Substitutions in an antibody Fv against Dyadobacter RelE/StbE

The target was the mRNA interferase RelE/StbE from Dyadobacter: MKYKVSYAKRALKELSKLPSKAVGQMVKKINSLAENPYQAGVRKLTDTDEIYRARVGNYRILYEINDGELHVIIVAIGDRKDVYSR

The starting Fv, numbered sequentially along each chain, was: VH: QVQLVQSGAEVKKPGASVKVSCKGSGYTSTDYLVHWVRQAPGQRLEWIGEILTEIMIIKYNQKFKGRVTLTVDISASTAYMELSSLRSEDTAVYYCAREDFYTNLEIWGQGTLVTVSS VL: DVVMTQSPLSLPVTPGEPASISCRSSQSMLEEEGDTFFNWYLQKPGQSPQLLIYGASNRASGVPDRFSGSGSGTDFTLKISRVEAEDVGVYYCMQLTANLNTFGQGTKVEIK

Folding the sequences together gives this model.
């Protein structure tokens, strides 16, 4: 089953701040998640919501699964404060 | 075989606009990045901007922002670069280059000569 | 503003000899994920540019193993272990950032 991908406005804004090579790697991963959103290496973030996190290098993709849709909520560099934030 | 074919040479007067097309063939993905680069006679390569398809992230070299517009027709596998308010300094060969993220190939078009003269 | 400075700008070579081209960036090219956003290109006479090296050290598909790239931070080097006649042309380094891709001046490699 392939999920329909959508992006939150915040996620698109974060992607636009990255080098295009990094964006391409994340788009590739997001499309892979659309084929299998529960693949090895993802982490469910809550017990009650369908919110997950996947990694691409130092980047993290937060997404939600609803009714055949994969909604990308945020894209961020790890958990550490990024020196390039702002 | 994958290839990029650009539109033919253009001769323009100062103040006019030009729109260069860049058609891909042999590609299977609609997720790709197109760079636009120019080279004035005897000069270095100069990056104009880029467009990442489907999610439509577009970036411009600030030198050209306001005069350049990048667009894409995904169904036709064709990217466009439009440069307005042409000056004689815009005389150059304009290249497109396409990176397919799934194959990691970067392919260049043959170049389009744009000549701006009175 | 990123400035890429290549050296030398002209490099006459004898076939079979090694060649080395350097490129210095005004800003660091390091990235935390281990990739460096730095490329080398060759433009042969009368042709479009072609990618040789990406990520500072990775050969593009079809590029002979006589080409190698190295470096980090602000200093990068392209080496050709044994120059062949078909290697003539202008070599460009390029830095990629979130907002700007910048080419060096070019190094013209020619047979002396």
């Amino acid at each position: 089953m392939k999920y329909k991908v959508s992006y939150a406005k915040r996620a698109l804004k974060e992607l636009s701040k990255l080098p295009s090579k990094a964006v391409g790697q994340m788009v590739k991963k997001i499309n892979s998640l659309a084929e299998n959103p529960y693949q090895a290496g993802v982490r469910k973030l809550t017990d009650t919501d369908e919110i997950y996190r996947a990694r691409v290098g130092n980047y993290r993709i937060l997404y939600e699964i609803n009714d055949g849709e994969l909604h990308v909520i945020i894209v961020a560099i790890g958990d550490r404060k990024d020196v390039y934030s702002r | 075989q994958v290839q990029l074919v650009q539109s033919g040479a253009e001769v323009k007067k100062p103040g006019a606009s030009v729109k260069v097309s860049c058609k891909g063939s042999g590609y299977t993905s609609t997720d790709y990045l197109v760079h636009w680069v120019r080279q004035a006679p005897g000069q270095r390569l100069e990056w104009i901007g880029e467009i990442l398809t489907e999610i439509m992230i577009i970036k411009y070299n600030q030198k050209f922002k306001g005069r350049v517009t990048l667009t894409v027709d995904i169904s036709a596998s064709t990217a466009y670069m439009e440069l307005s308010s042409l000056r004689s300094e815009d005389t150059a060969v304009y290249y497109c280059a396409r990176e397919d993220f799934y194959t990691n190939l970067e392919i260049w078009g043959q170049g389009t000569l744009v000549t701006v003269s009175s | 503003d990123v400035v890429m400075t290549q050296s030398p700008l002209s490099l006459p070579v004898t076939p079979g000899e090694p060649a080395s081209i350097s490129c210095r960036s005004s800003q660091s090219m390091l990235e935390e994920e281990g990739d460096t956003f730095f490329n080398w290109y060759l433009q042969k006479p009368g042709q479009s540019p072609q990618l040789l090296i990406y990520g500072a050290s990775n050969r593009a598909s079809g590029v002979p193993d006589r080409f190698s790239g190295s470096g980090s931070g602000t200093d990068f080097t392209l080496k050709i272990s044994r120059v062949e006649a078909e290697d003539v042309g202008v070599y460009y380094c390029m830095q990629l950032t979130a907002n700007l891709n910048t080419f060096g001046q070019g190094t013209k490699v020619e047979i002396k």

All structures and binding changes described here were predicted by computation, and none was measured.

Trial 1. In the heavy-chain Tyr102→Trp variant, predicted binding was weaker than in the starting design, which remained the running best. The tyrosine, in CDR-H3, had rested against target Lys28 and hydrogen-bonded to target Asn31. The variant could not be placed reliably on the target, so its contacts offered no explanation.

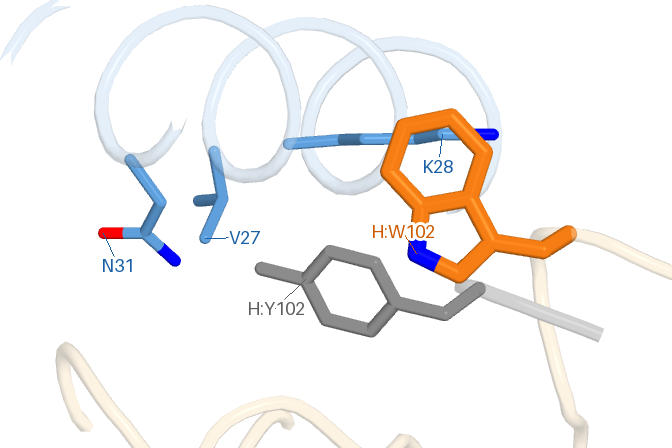
Heavy-chain Tyr102→Trp is laid onto the earlier pose near target Val27, Lys28 and Asn31, with the old side chain gray, the new one orange and target residues blue. Here and below, any dashes link polar atoms that lie close in one sampled model; the text follows the consensus of the predictions, so the two can differ.

Trial 2. Light-chain Leu30→Phe left the modelled binder about as sticky toward the target as before, and it was not kept. Neither side chain made a lasting contact from this CDR-L1 position. New contacts elsewhere, from heavy-chain Lys59 to target Ser16 and from light-chain Glu33 to target Gly57, brought no evident benefit.

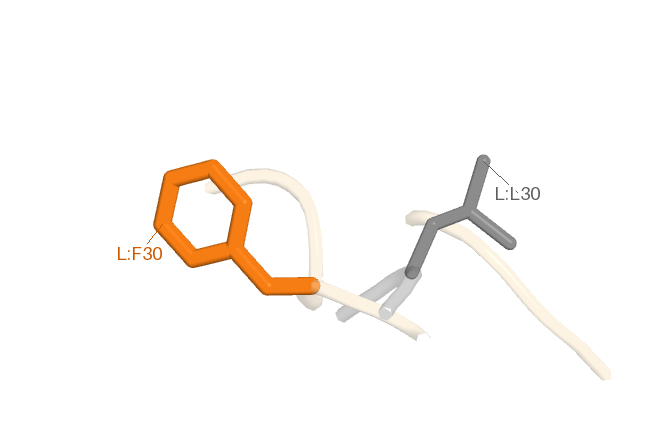
Light-chain Leu30→Phe is shown with no target residue near enough to draw.

Trial 3. The variant heavy-chain Ile57→Leu/light-chain Glu32→Leu was predicted to be affinity-enhancing and became the running best. In CDR-H2, residue 57 stayed against target Ser16 and exchanged target Leu15 for Val23. In CDR-L1, Glu32 had only grazed target Ile77, and its replacement found no stable partner. Heavy-chain Glu50 and Leu52 settled against target Ser20, while heavy-chain Glu54 took over target Val27 from heavy-chain Asp31. This suggested a better-seated CDR-H2, but neither substitution could be credited alone.

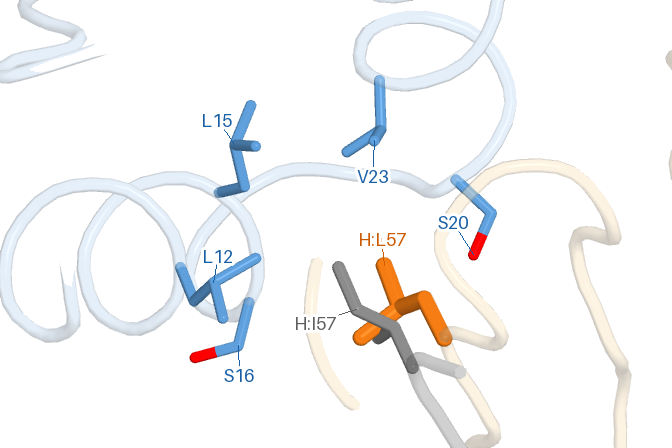
Heavy-chain Ile57→Leu is shown with target Leu12, Leu15, Ser16, Ser20 and Val23.

Trial 4. The computed affinity conferred by light-chain Leu30→Phe, tried on this new background, exceeded that of the running best, and the substitution was carried forward. Where leucine had made no lasting contact, the ring lay against target Leu18, Pro19 and Ala22. Light-chain Leu32 also engaged, reaching target Ala22, Gln25 and Met26. Since the same substitution had been neutral in trial 2, its value apparently depended on the intervening changes, plausibly because Phe30 and Leu32 covered this largely nonpolar patch together.

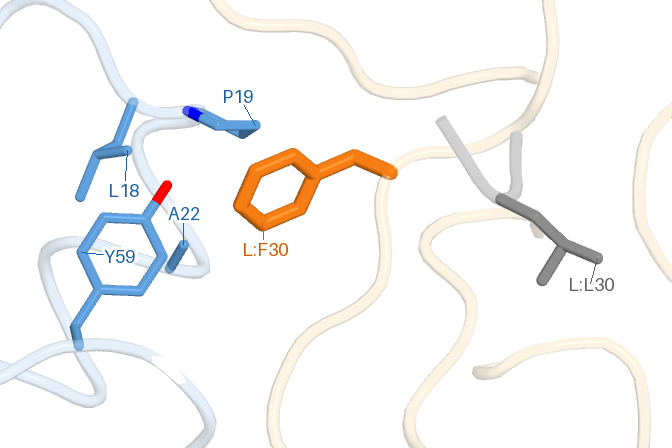
Light-chain Leu30→Phe is shown with target Leu18, Pro19, Ala22 and Tyr59, the old binder laid onto the new pose.

Trial 5. Heavy-chain Leu33→Gly was expected to compromise binding, and the running best stood. The CDR-H1 leucine had leaned on Ser20 and Lys21 in a target helix, whereas glycine held neither. Light-chain Phe30 also lost target Leu18. Removing the side chain probably left a gap, which new packing and a hydrogen bond from light-chain Glu33 to the backbone of target Gly57 did not offset.

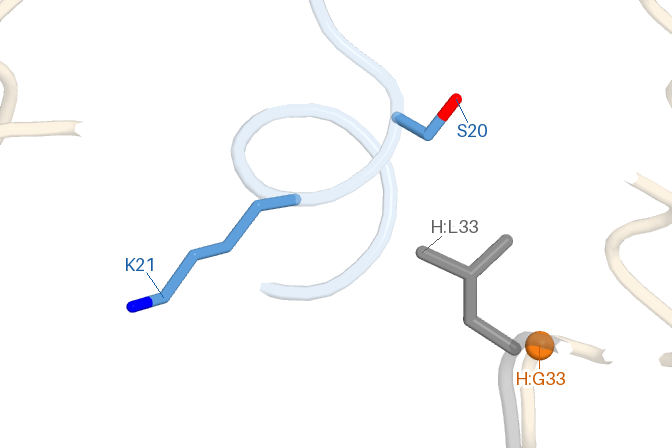
Heavy-chain Leu33→Gly is shown beside target Ser20 and Lys21.

Trial 6. In the light-chain Leu32→Ile variant, the modelled hold on the target was weaker than in the running best, so leucine stayed. It had fitted among target Ala22, Gln25, Met26, Val56 and Tyr59, of which isoleucine retained only Ala22 and Tyr59. Light-chain Phe30 also slipped off target Ala22. The two isomers are similarly hydrophobic, but isoleucine branches nearer the backbone, which suggested that shape mattered here.

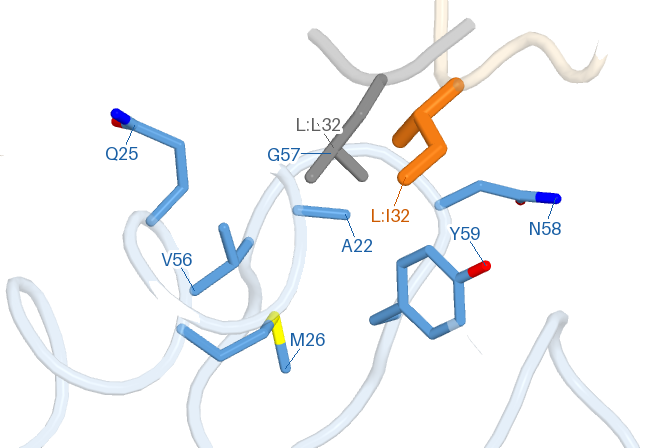
Light-chain Leu32→Ile is shown among target residues including Ala22, Gln25, Met26, Val56 and Tyr59.

Trial 7. Light-chain Phe30→Tyr/Leu32→Ser rendered the binder far less sticky in the prediction, and the pair was dropped. Tyr30 held none of the phenylalanine's contacts with target Leu18, Pro19 and Ala22. Ser32 gave up the leucine's packing and merely brushed target Asn58 and Tyr59. Hydroxyl groups are costly to bury without a partner, so both residues may have suited this patch poorly, though their effects were not separated.

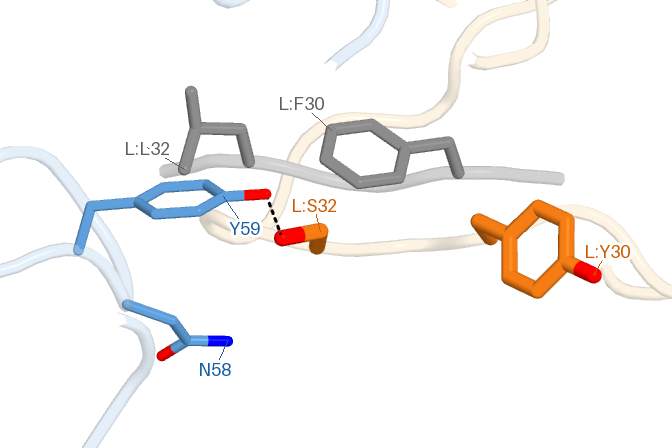
Light-chain Phe30→Tyr/Leu32→Ser is shown with target Asn58 and Tyr59, the old binder laid onto the new pose.

Trial 8. The predicted affinity conferred by light-chain Leu32→Glu/Ala98→Ser trailed that of the running best by a wide margin, and neither was kept. In CDR-L3, Ser98 preserved the alanine's contact with target Leu18 and added packing and a hydrogen bond to the backbone at target Lys17. Glu32, however, left the leucine's niche and only skimmed target Asn58, Tyr59 and Ile77, while light-chain Phe30 lost target Leu18 and Ala22. The charge at position 32 seemed the likelier cause, although the serine was never tested alone.

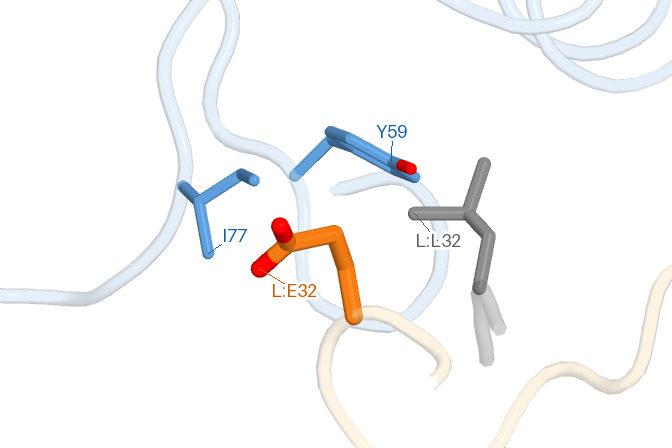
Light-chain Leu32→Glu is shown with target Tyr59 and Ile77, the old binder laid onto the new pose.

Trial 9. Heavy-chain Glu99→Tyr was computed to be affinity-enhancing and joined the running best. The CDR-H3 glutamate had formed a salt bridge with target Lys21, and tyrosine packed against that lysine instead. Heavy-chain Phe101 gained contact with target Lys21 and a hydrogen bond from its own backbone to target Lys28, while heavy-chain Leu52 reached target Gly24. Lysine has a long hydrocarbon stem, and surrounding it with rings may have been worth more than pairing its charge.

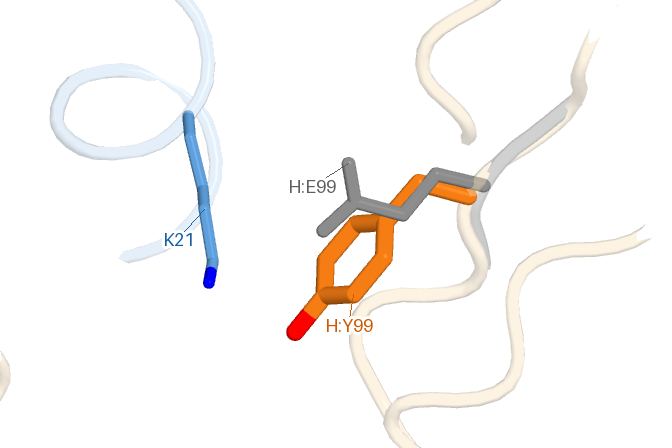
Heavy-chain Glu99→Tyr is shown beside target Lys21.

Trial 10. Light-chain Phe30→Met/Phe37→Ser was expected to compromise binding severely, and both phenylalanines stayed. Phe30 had covered target Leu18, Pro19, Ala22 and Tyr59, but methionine reached only Pro19. Phe37, also in CDR-L1, had covered target Pro19, Lys21 and Ala22, and serine held none of them. A hydrogen bond from light-chain Asp35 to target Gln25 disappeared too. The rings appeared to enclose target Pro19 and Ala22 jointly, though the loss could not be apportioned between them.

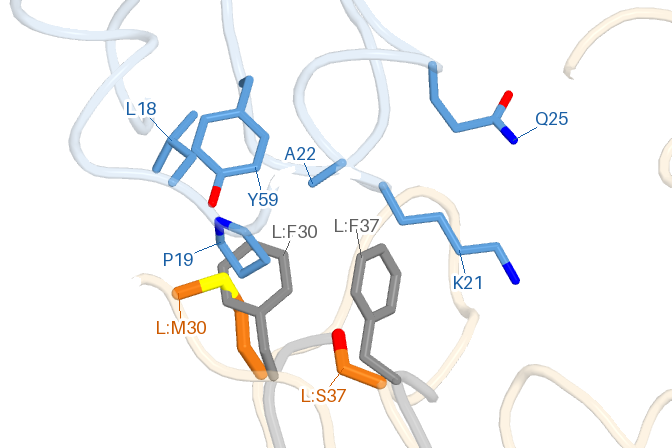
Light-chain Phe30→Met/Phe37→Ser is shown with target Leu18, Pro19, Lys21, Ala22, Gln25 and Tyr59.

Trial 11. In the light-chain Thr97→Gly variant, predicted binding was about as strong as in the running best, which was left unchanged. Both residues made only glancing contact with target Pro19, so this CDR-L3 side chain probably contributed little. A new hydrogen bond from heavy-chain Glu54 to target Asn31 made no evident difference.

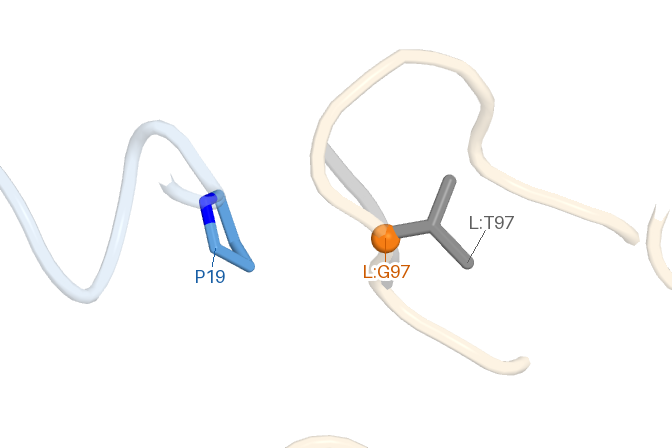
Light-chain Thr97→Gly is shown beside target Pro19.

Trial 12. Heavy-chain Leu57→Trp made the modelled binder less sticky toward the target and was set aside. Leucine had touched target Ser16 and Val23. Tryptophan kept Ser16 and reached target Leu12 and Leu15, but it gave up Val23, and heavy-chain Ile55 lost target Tyr7. The bulky ring may have made its new contacts at the expense of the loop's fit.

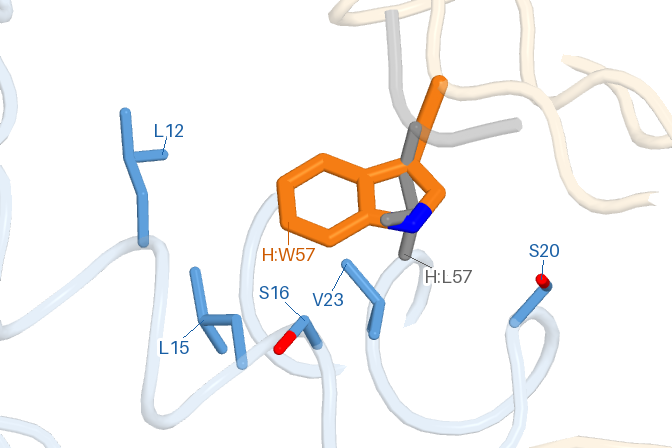
Heavy-chain Leu57→Trp is shown with target Leu12, Leu15, Ser16, Ser20 and Val23.

Trial 13. Light-chain Phe30→Arg was predicted to be affinity-lowering and was not adopted. Arginine found no stable contact in place of the ring's packing against target Leu18, Pro19, Ala22 and Tyr59. Its neighbours loosened as well: light-chain Leu32 and Asp35 lost target Gln25, and light-chain Phe37 lost target Lys21. A flexible, charged side chain was probably a poor match for this nonpolar surface.

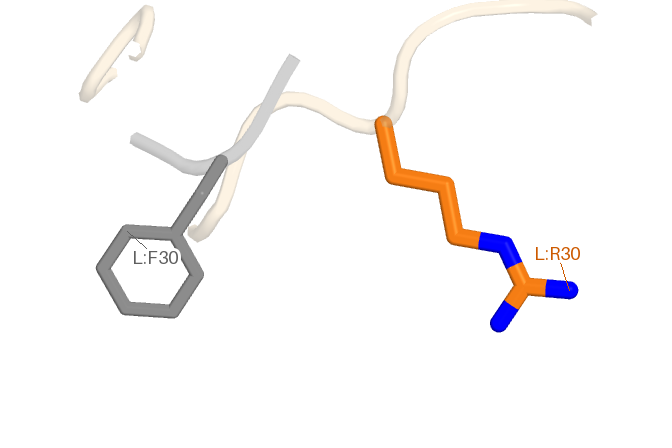
Light-chain Phe30→Arg is shown with the old binder laid onto the new pose and no target residue near enough to draw.

Trial 14. The computed affinity conferred by heavy-chain Tyr102→Pro roughly equalled that of the running best, and tyrosine was retained. By this stage the tyrosine touched only target Lys28, a contact that proline lost. Meanwhile heavy-chain Glu54 gained a hydrogen bond to target Asn31, and light-chain Ala98 met target Lys17. Either these gains compensated or the ring added little, although trial 1 had suggested, on another background, that not every replacement was tolerated.

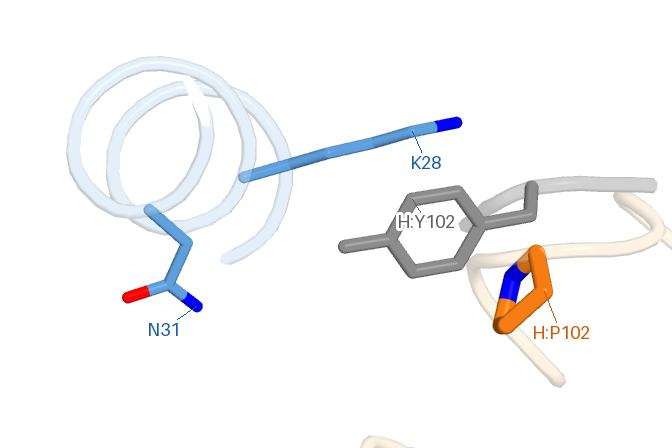
Heavy-chain Tyr102→Pro is shown near target Lys28 and Asn31.

Trial 15. Heavy-chain Phe101→Gly was expected to leave binding essentially untouched, and the running best stood. Phenylalanine had lain against target Lys21 and Gly24, with its backbone hydrogen-bonded to target Lys28. Glycine only grazed Lys28, while heavy-chain Ile55 picked up target Val23. The contacts did not explain why losing the ring cost so little.

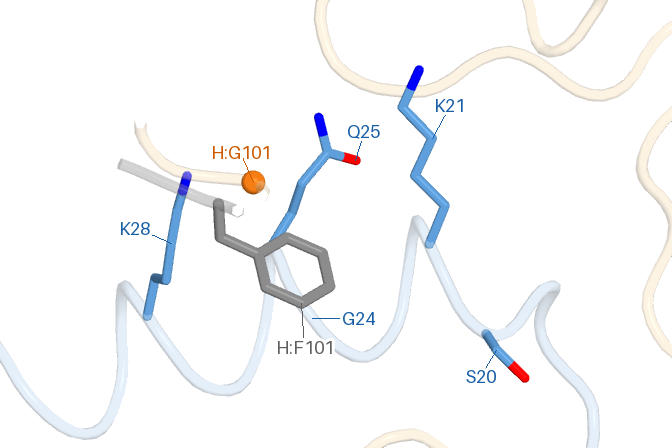
Heavy-chain Phe101→Gly is shown with target Ser20, Lys21, Gly24, Gln25 and Lys28.

Trial 16. In the heavy-chain Asp31→Leu variant, modelled binding was stronger than in the running best, and the substitution was carried forward. The CDR-H1 aspartate had by then been scarcely in contact with target Asn31, whereas leucine settled against target Val27 and Lys28. Heavy-chain Glu54 gained a hydrogen bond to target Asn31, and heavy-chain Phe101 reached target Gln25, which lost its bond to light-chain Asp35. The Glu54 bond had also appeared in variants that did not improve, so nonpolar packing was the likelier source of the gain.

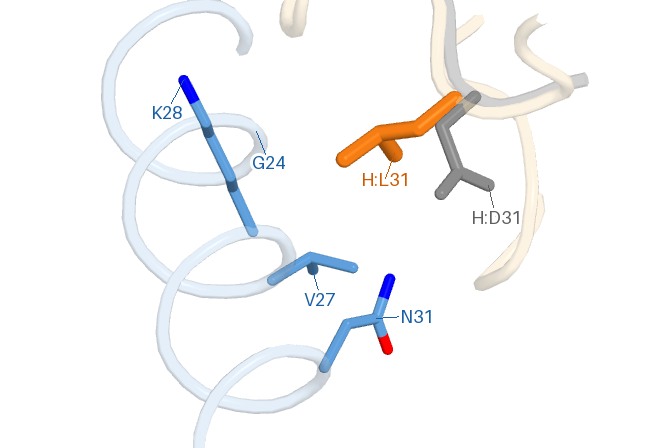
Heavy-chain Asp31→Leu is shown with target Gly24, Val27, Lys28 and Asn31.

Trial 17. Heavy-chain Phe101→Tyr rendered the binder neither appreciably more nor less sticky in the prediction, and it was not kept. Tyrosine preserved the packing against target Lys21, Gly24 and Gln25 and the backbone bond to target Lys28. It added hydrogen bonds to the backbone of target Ser20 and Lys21, which may only have repaid the cost of taking those groups out of water.

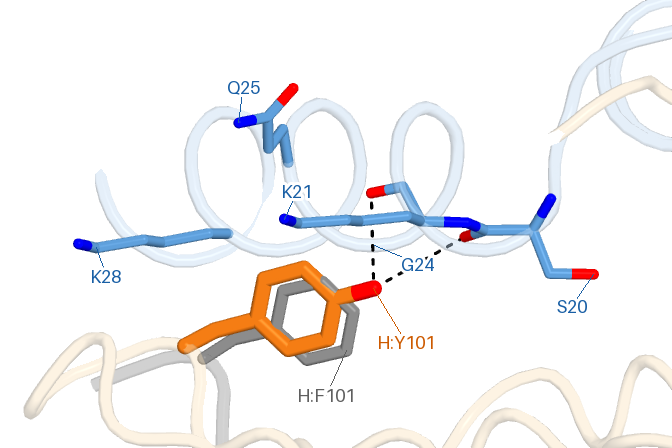
Heavy-chain Phe101→Tyr is shown with target Ser20, Lys21, Gly24, Gln25 and Lys28.

The best design overall was the variant from trial 16, which carried heavy-chain Asp31→Leu/Ile57→Leu/Glu99→Tyr and light-chain Leu30→Phe/Glu32→Leu. It was predicted to bind far better than the starting design, and its interface was modelled with confidence.

Its sequence was: VH: QVQLVQSGAEVKKPGASVKVSCKGSGYTSTLYLVHWVRQAPGQRLEWIGEILTEIMLIKYNQKFKGRVTLTVDISASTAYMELSSLRSEDTAVYYCARYDFYTNLEIWGQGTLVTVSS VL: DVVMTQSPLSLPVTPGEPASISCRSSQSMFELEGDTFFNWYLQKPGQSPQLLIYGASNRASGVPDRFSGSGSGTDFTLKISRVEAEDVGVYYCMQLTANLNTFGQGTKVEIK

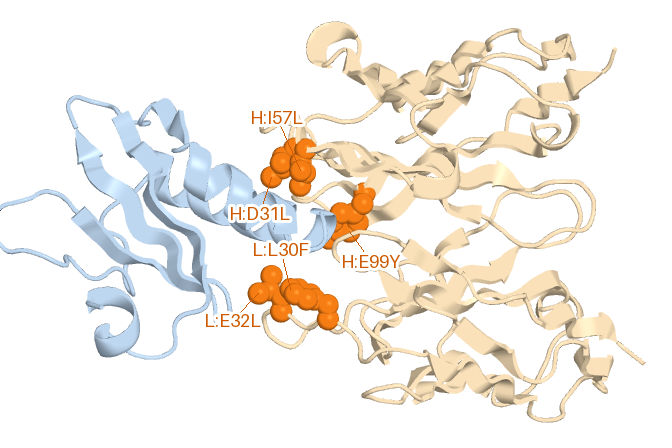
The whole final complex is shown with the target pale blue, the binder pale orange and the side chains that differ from the start as orange spheres.

Taken together, the predictions favored well-fitted nonpolar side chains along the target stretch from Leu18 to Lys28. On the light-chain side, they favored phenylalanine at 30 over target Leu18, Pro19 and Ala22, together with leucine at 32 reaching target Met26, Val56 and Tyr59. Light-chain Phe37 adjoined this cluster, though it was never changed alone.

On the heavy-chain side, they favored leucine at 31 against target Val27 and Lys28, at 33 against target Ser20 and Lys21, and, with less direct support, at 57 against target Ser16 and Val23. At heavy-chain 99, tyrosine against target Lys21 was preferred to a salt bridge. Hydrogen bonds from heavy-chain Glu50 to target Ser20, Glu54 to target Asn31, and Lys59 to the backbone of target Ser16 and Leu18 accompanied this packing but were not tested directly.

The predictions argued against charged or small polar residues in the light-chain cluster, and against even isoleucine at light-chain 32. They also disfavored glycine at heavy-chain 33 and tryptophan at heavy-chain 57 or 102. Heavy-chain 101 and light-chain 97 were indifferent to the substitutions tried, and an added hydrogen bond was not in itself a reliable sign of better predicted binding.